Antibody Fv variants against bile acid 7-alpha dehydratase

The target is bile acid 7-alpha dehydratase from Actinomycetes: MDLEAVESIRSLKYRYLRSLDLKQWDEFADTFTPDATGDYGSPSGGMPLRFTGRDAIVDYMRSALSANIITVHVATHPEIEVDGETATGSWCLEDTVIVPEYRVLIRGAAYYRDRYRRDDGRWRIAHTGYERIFEATMSLDALPGFTLTANRWAPAESA

The starting Fv, numbered sequentially along each chain, is: VH: QVQLVESGGGVVQPGRSLRLSCAASGFTVSDYYMHWVRQAPGKGLEWVAVIMSRVDTTYSVDSVKGRFTISRDNSKNTLFLQMNSLRAEDTAVYYCAKNSSKTSIYKPLDVWGQGTTVTVSS VL: QSVLTQPPSVSAAPGQKVTISCSGSSSSVFLFGTSWYQQLPGTAPKLLIYDISKRPSGIPDRFSGSKSGTSTTLGITGLQTGDEADYYCGTSLYRSPGIVFGGGTKLTVL

Nothing here comes from an experiment: the structures and all effects on binding are computed predictions.

Trial 1 makes heavy-chain Y106K and light-chain S27Y in the starting design, the first template. The pair is predicted to be neutral and is not kept. In CDR-H3, lysine reproduces the tyrosine's hydrogen bond to target Y60 and its packing on A64, which suggests that a long side chain with a polar tip can stand in for the ring. Position 27 in CDR-L1 only grazes target T137 with either residue.

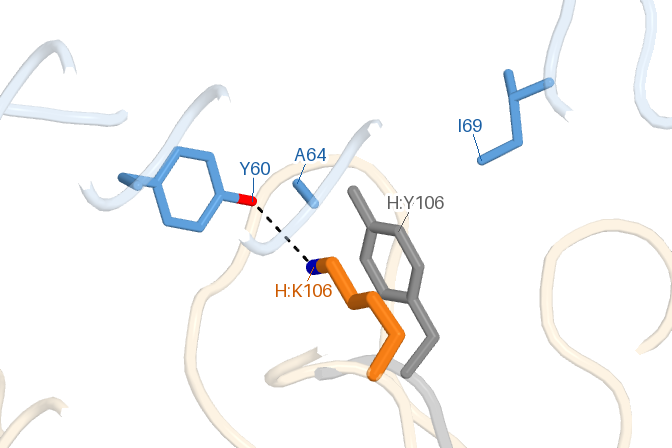
Heavy-chain Y106K, with the old side chain in gray, the new one in orange and target Y60, A64 and I69 in blue. Each close-up shows one of several predicted models, with close polar atoms joined by dashes; only those that persist from model to model count as bonds in the text.

Trial 2 combines heavy-chain T57V and I105Q. Predicted affinity is about the same, so the template stands. Valine lacks the threonine hydroxyl, and this CDR-H2 position loses its hydrogen bond and packing with target D59 while staying against A56. Glutamine in CDR-H3 makes only marginal contact, as isoleucine does. The bond to target D59 therefore appears dispensable.

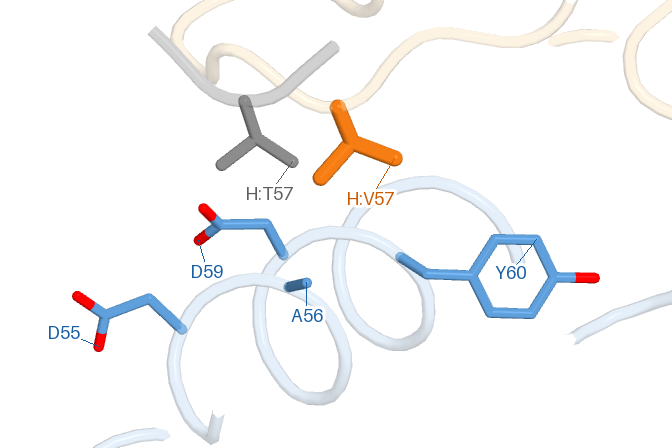
Heavy-chain T57V beside target D55, A56, D59 and Y60.

Trial 3 introduces light-chain T34P and G98S. The variant ranks higher and becomes the template. Position 34 in CDR-L1 has no stable target contact before or after, and the new CDR-L3 serine only brushes target M47. Elsewhere, light-chain R95 gains hydrogen bonds to target Y60 and Y130, and heavy-chain I105 settles against target A64, while heavy-chain Y106 and light-chain S96 lose their bonds to target Y60. Adding a proline and removing a glycine both restrict the backbone, so the gain may come from loop shape, though neither substitution can be credited alone.

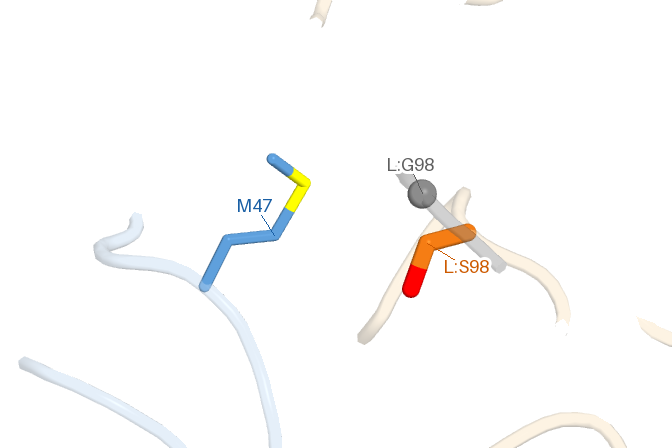
Light-chain G98S beside target M47.

Trial 4 tests light-chain P97K in CDR-L3. Predicted affinity decreases sharply, and proline stays. The proline rests on target M47, whereas lysine lies against Y60. Heavy-chain Y59 also loses contact with target M47, and heavy-chain Y33 loses its hydrogen bond to target S63. The proline probably supplies both a nonpolar partner for the methionine and a rigid turn that a flexible, charged residue cannot hold.

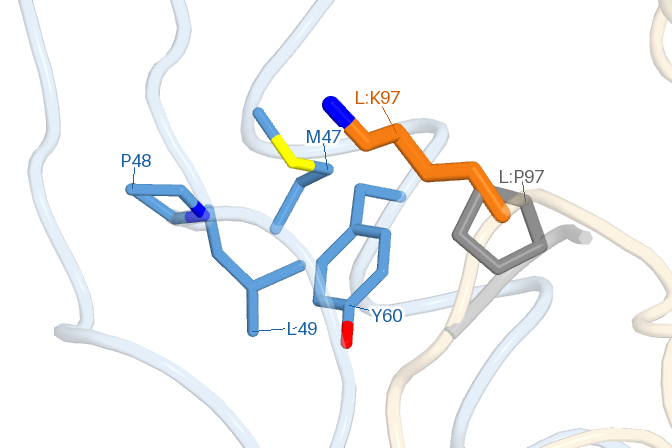
Light-chain P97K with target M47, P48, L49 and Y60.

Trial 5 pairs heavy-chain T57M with light-chain F32W. The combination is predicted to be strongly deleterious and is dropped. Both larger residues add contacts: methionine packs against target F51 and A56, and the CDR-L1 tryptophan reaches target I69 while keeping the phenylalanine's contacts with V99 and Y102. However, heavy-chain I105 leaves target A64, and light-chain R95 loses its backbone hydrogen bond to target Y60. Extra bulk at either site may displace the neighboring loops.

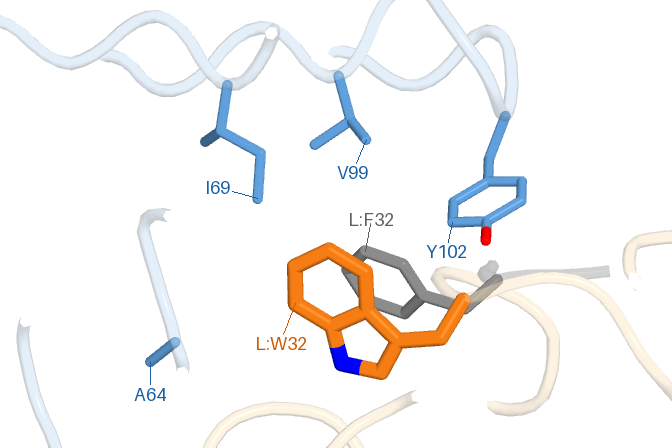
Light-chain F32W among target A64, I69, V99 and Y102.

Trial 6 makes heavy-chain S104T in CDR-H3, which ranks lower and is not kept. Serine lightly touches target S63 and S66, threonine touches only S63, and the adjacent heavy-chain I105 loses its packing on that residue. Threonine branches close to the backbone, which may disturb how the loop lies along the target.

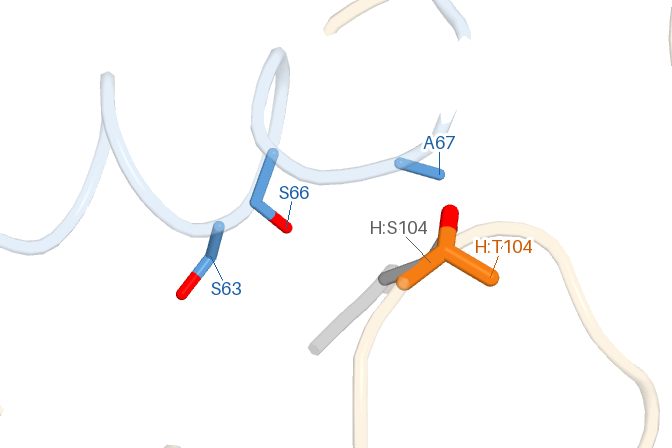
Heavy-chain S104T near target S63, S66 and A67.

Trial 7 combines light-chain D51H and R95M. They are predicted to be tolerated, with no gain to carry forward. Histidine in CDR-L2 removes a negative charge near target E101 but gives up a hydrogen bond to Y102. In CDR-L3, methionine loses the arginine's salt bridge to target E135 and hydrogen bond to Y130, escapes the like charge of R132, and packs against Y60, M61, A64 and L65. Gains and losses plausibly cancel, within each site or between the two.

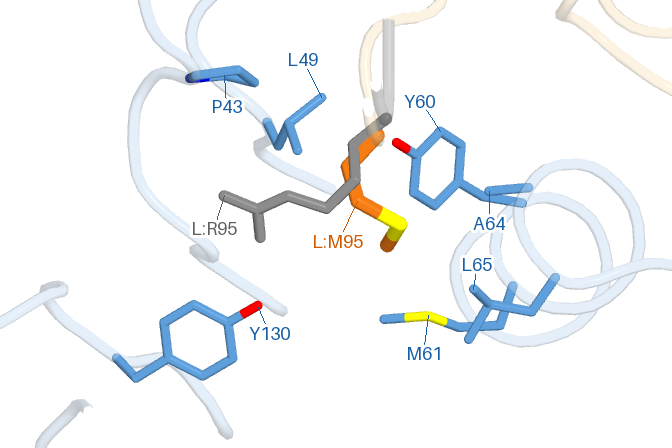
Light-chain R95M with target P43, L49, Y60, M61, A64, L65 and Y130.

Trial 8 brings in heavy-chain N99K and light-chain L31D. Predicted affinity increases, and both enter the template. The CDR-L1 aspartate keeps the leucine's packing on target V104 and T137 and adds a hydrogen bond to T137, whose hydroxyl suits a carboxylate. Heavy-chain position 99 in CDR-H3 makes no lasting target contact with either residue. The new bond is one possible cause, but an indirect effect of the lysine cannot be excluded.

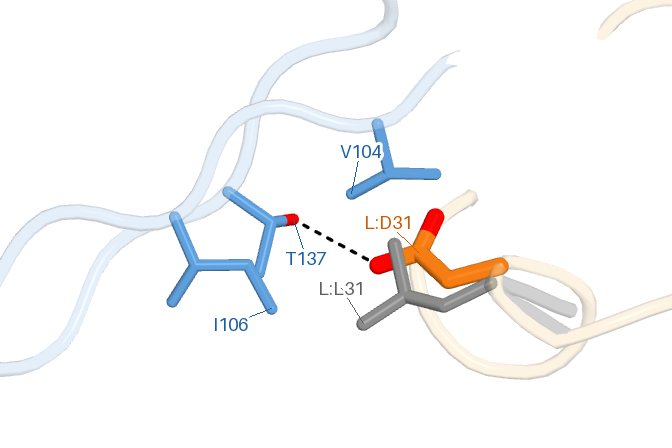
Light-chain L31D beside target V104, I106 and T137.

Trial 9 tests light-chain Y94F in CDR-L3. It ranks level with the template, which keeps tyrosine. Phenylalanine preserves the packing on target I106 and E135 and also reaches V97, so the hydroxyl seems to contribute little on this largely nonpolar patch.

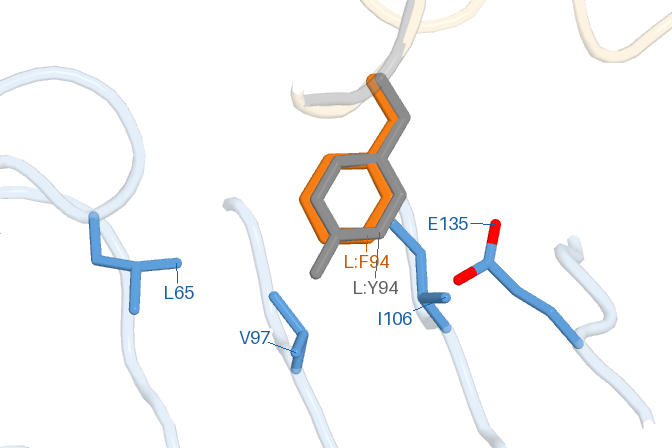
Light-chain Y94F among target L65, V97, I106 and E135.

Trial 10 makes light-chain S96R, also in CDR-L3. The substitution is predicted to be neutral and is left out. Serine only skims target G46 and M47, whereas arginine hydrogen-bonds to the backbone of G45 and lies on L49. The cost of ordering a long, charged side chain may offset these added contacts.

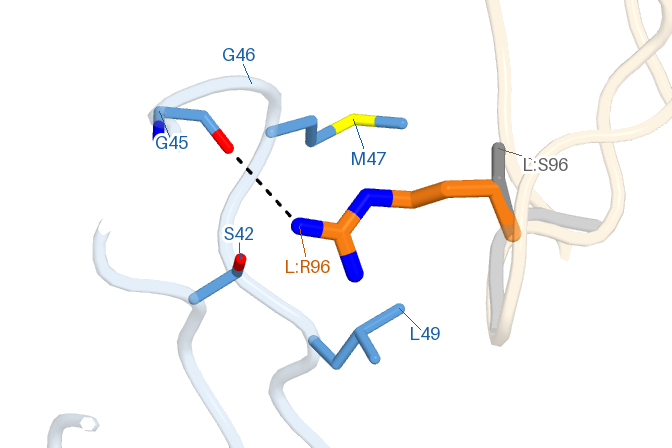
Light-chain S96R with target S42, G45, G46, M47 and L49.

Trial 11 pairs heavy-chain V55R with light-chain Y94L. The variant ranks far lower and is discarded. The CDR-H2 valine sits against target D55 and D59. Arginine forms a salt bridge with D59 but leaves D55 and brings its charge close to target R62. Leucine keeps target I106 but loses E135, and light-chain R95 loses its hydrogen bond to target Y130. A poor fit of the arginine, removal of the aromatic ring, or both could be responsible.

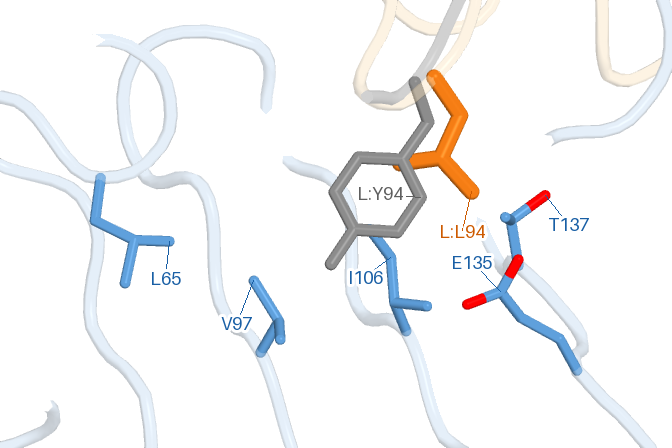
Light-chain Y94L among target L65, V97, I106, E135 and T137.

Trial 12 tests light-chain R95H alone. It is predicted to be damaging, so arginine remains. Histidine packs against target L49 and L65 and hydrogen-bonds to Y60, but loses the salt bridge to E135 and the bonds to Y130 and the Y40 backbone. It seems too short for the arginine's polar network, while offering less nonpolar packing than the methionine of trial 7.

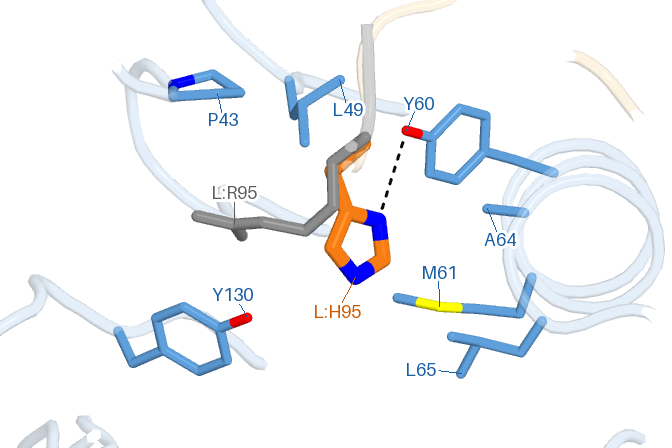
Light-chain R95H with target P43, L49, Y60, M61, A64, L65 and Y130.

Trial 13 combines heavy-chain S104K and light-chain D31A. Predicted affinity holds steady, and the template is unchanged. Lysine gains packing on target S66, while alanine keeps target V104 but loses both packing and the hydrogen bond at T137. Either the lysine compensates or that bond matters less than trial 8 might suggest. Lysine is also unbranched, consistent with branching being the difficulty in trial 6.

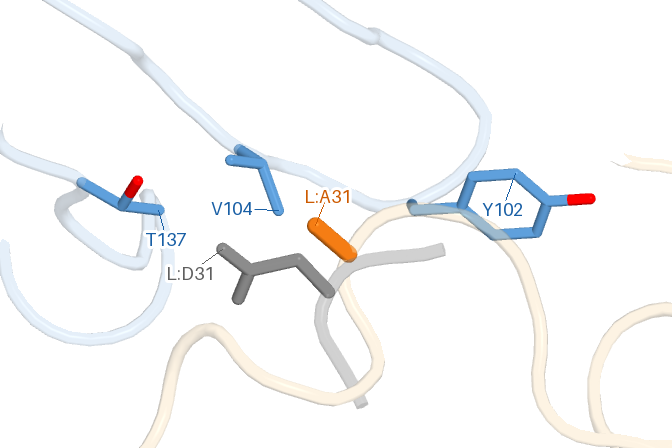
Light-chain D31A beside target Y102, V104 and T137.

Trial 14 makes light-chain F30L in CDR-L1. The substitution is predicted to be advantageous and joins the template. Neither residue has a persistent contact with the target, although heavy-chain M52 gains packing on target D59 and heavy-chain V55 on target A56. Local contacts do not explain the result, which may reflect a shift in how the Fv sits.

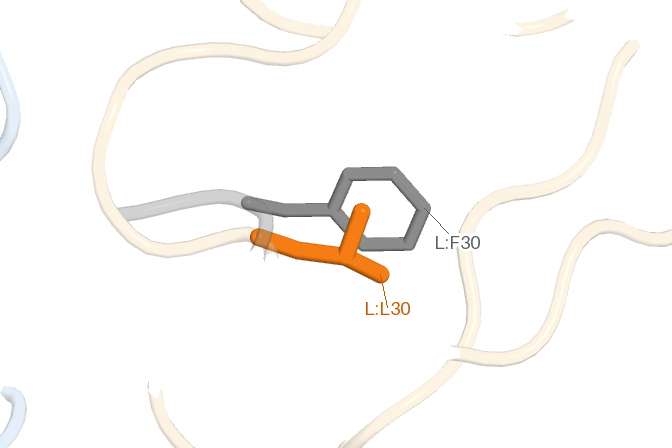
Light-chain F30L, with no target residue near enough to be drawn.

Trial 15 tests heavy-chain T103I in CDR-H3. It ranks about the same and is not adopted. Threonine makes glancing contact with target R62, S63 and S66, while isoleucine hydrogen-bonds to S66 through its own backbone. That bond needs no particular side chain, which may be why the exchange matters little.

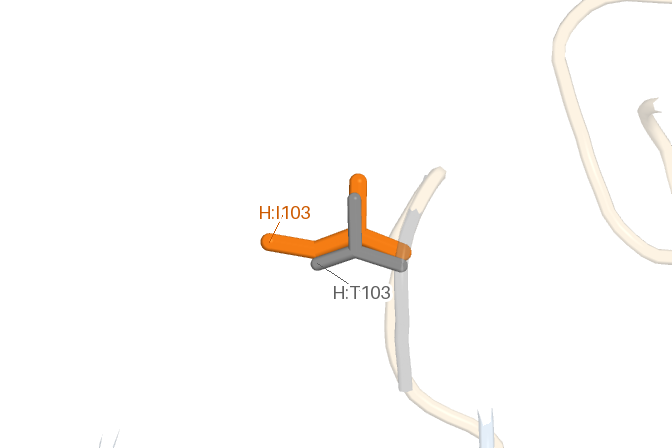
Heavy-chain T103I, with no target residue close enough to appear.

Trial 16 pairs heavy-chain V55K with light-chain G33L. Predicted affinity decreases steeply, and neither is kept. Valine contacts target D55, A56 and D59, but lysine retains only D59, and heavy-chain M52 comes away from target D59 and Y60. The CDR-L1 leucine packs against target Y102, which glycine hardly reaches. Together with trial 11, this suggests that compact packing suits this acidic stretch of helix better than a long positive side chain, although replacing the glycine could also strain its loop.

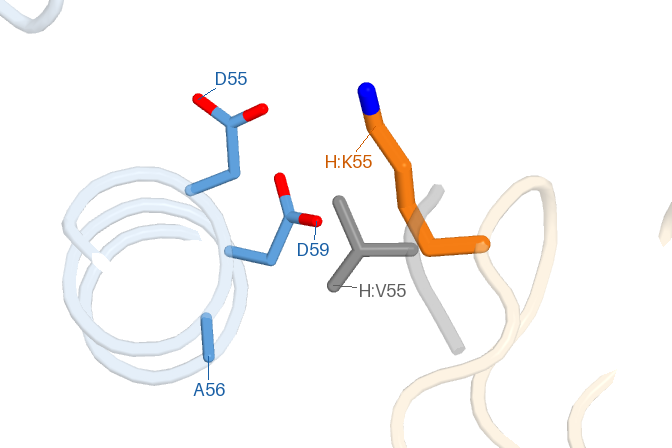
Heavy-chain V55K beside target D55, A56 and D59.

The best design overall comes from trial 14 and ranks far higher than the start, with a confidently predicted interface. It carries heavy-chain N99K and light-chain F30L, L31D, T34P and G98S: VH: QVQLVESGGGVVQPGRSLRLSCAASGFTVSDYYMHWVRQAPGKGLEWVAVIMSRVDTTYSVDSVKGRFTISRDNSKNTLFLQMNSLRAEDTAVYYCAKKSSKTSIYKPLDVWGQGTTVTVSS VL: QSVLTQPPSVSAAPGQKVTISCSGSSSSVLDFGPSWYQQLPGTAPKLLIYDISKRPSGIPDRFSGSKSGTSTTLGITGLQTGDEADYYCGTSLYRSPSIVFGGGTKLTVL

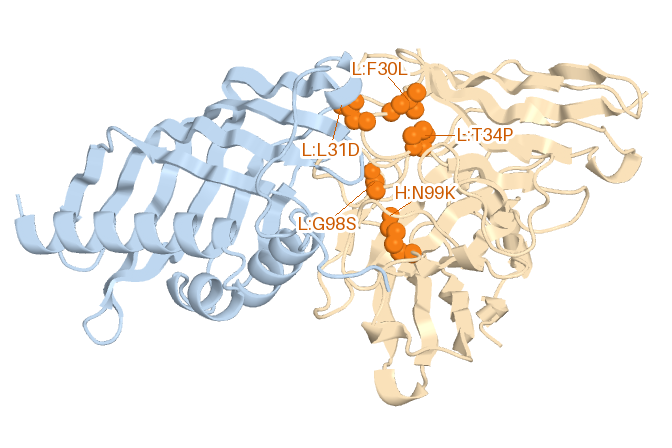
The final complex, with the target in pale blue, the binder in pale orange and side chains that differ from the start as orange spheres.

The predictions favor a heavy chain that fits closely along target D55 to A64. Heavy-chain M52 and a compact V55 cover one end of that stretch, while heavy-chain Y33, I105 and Y106 pack and hydrogen-bond at target S63 and A64. Heavy-chain Y59 lies on target L49 and F51, and heavy-chain R54 and K107 pair with target D59 and E101, respectively. Of these positions, only 55, 105 and 106 are varied, so support for the rest is structural alone.

On the light chain, the predictions favor F32 against target V99, Y102 and I106, an aromatic ring at 94, and proline at 97. Light-chain position 95 suits a long side chain, either arginine reaching target Y130 and E135 or, at least alongside D51H, methionine. Away from the main contacts, the models prefer light-chain L30, light-chain P34 with S98, and light-chain D31 with heavy-chain K99.

The predictions argue directly against light-chain P97K and R95H and heavy-chain S104T. With less certainty, because the substitutions come in pairs, they disfavor long positive residues at heavy-chain 55, leucine at light-chain 94, and added bulk at heavy-chain 57 or light-chain 32 and 33. Overall, they favor preserving the fit of the loops over enlarging side chains to collect more contacts.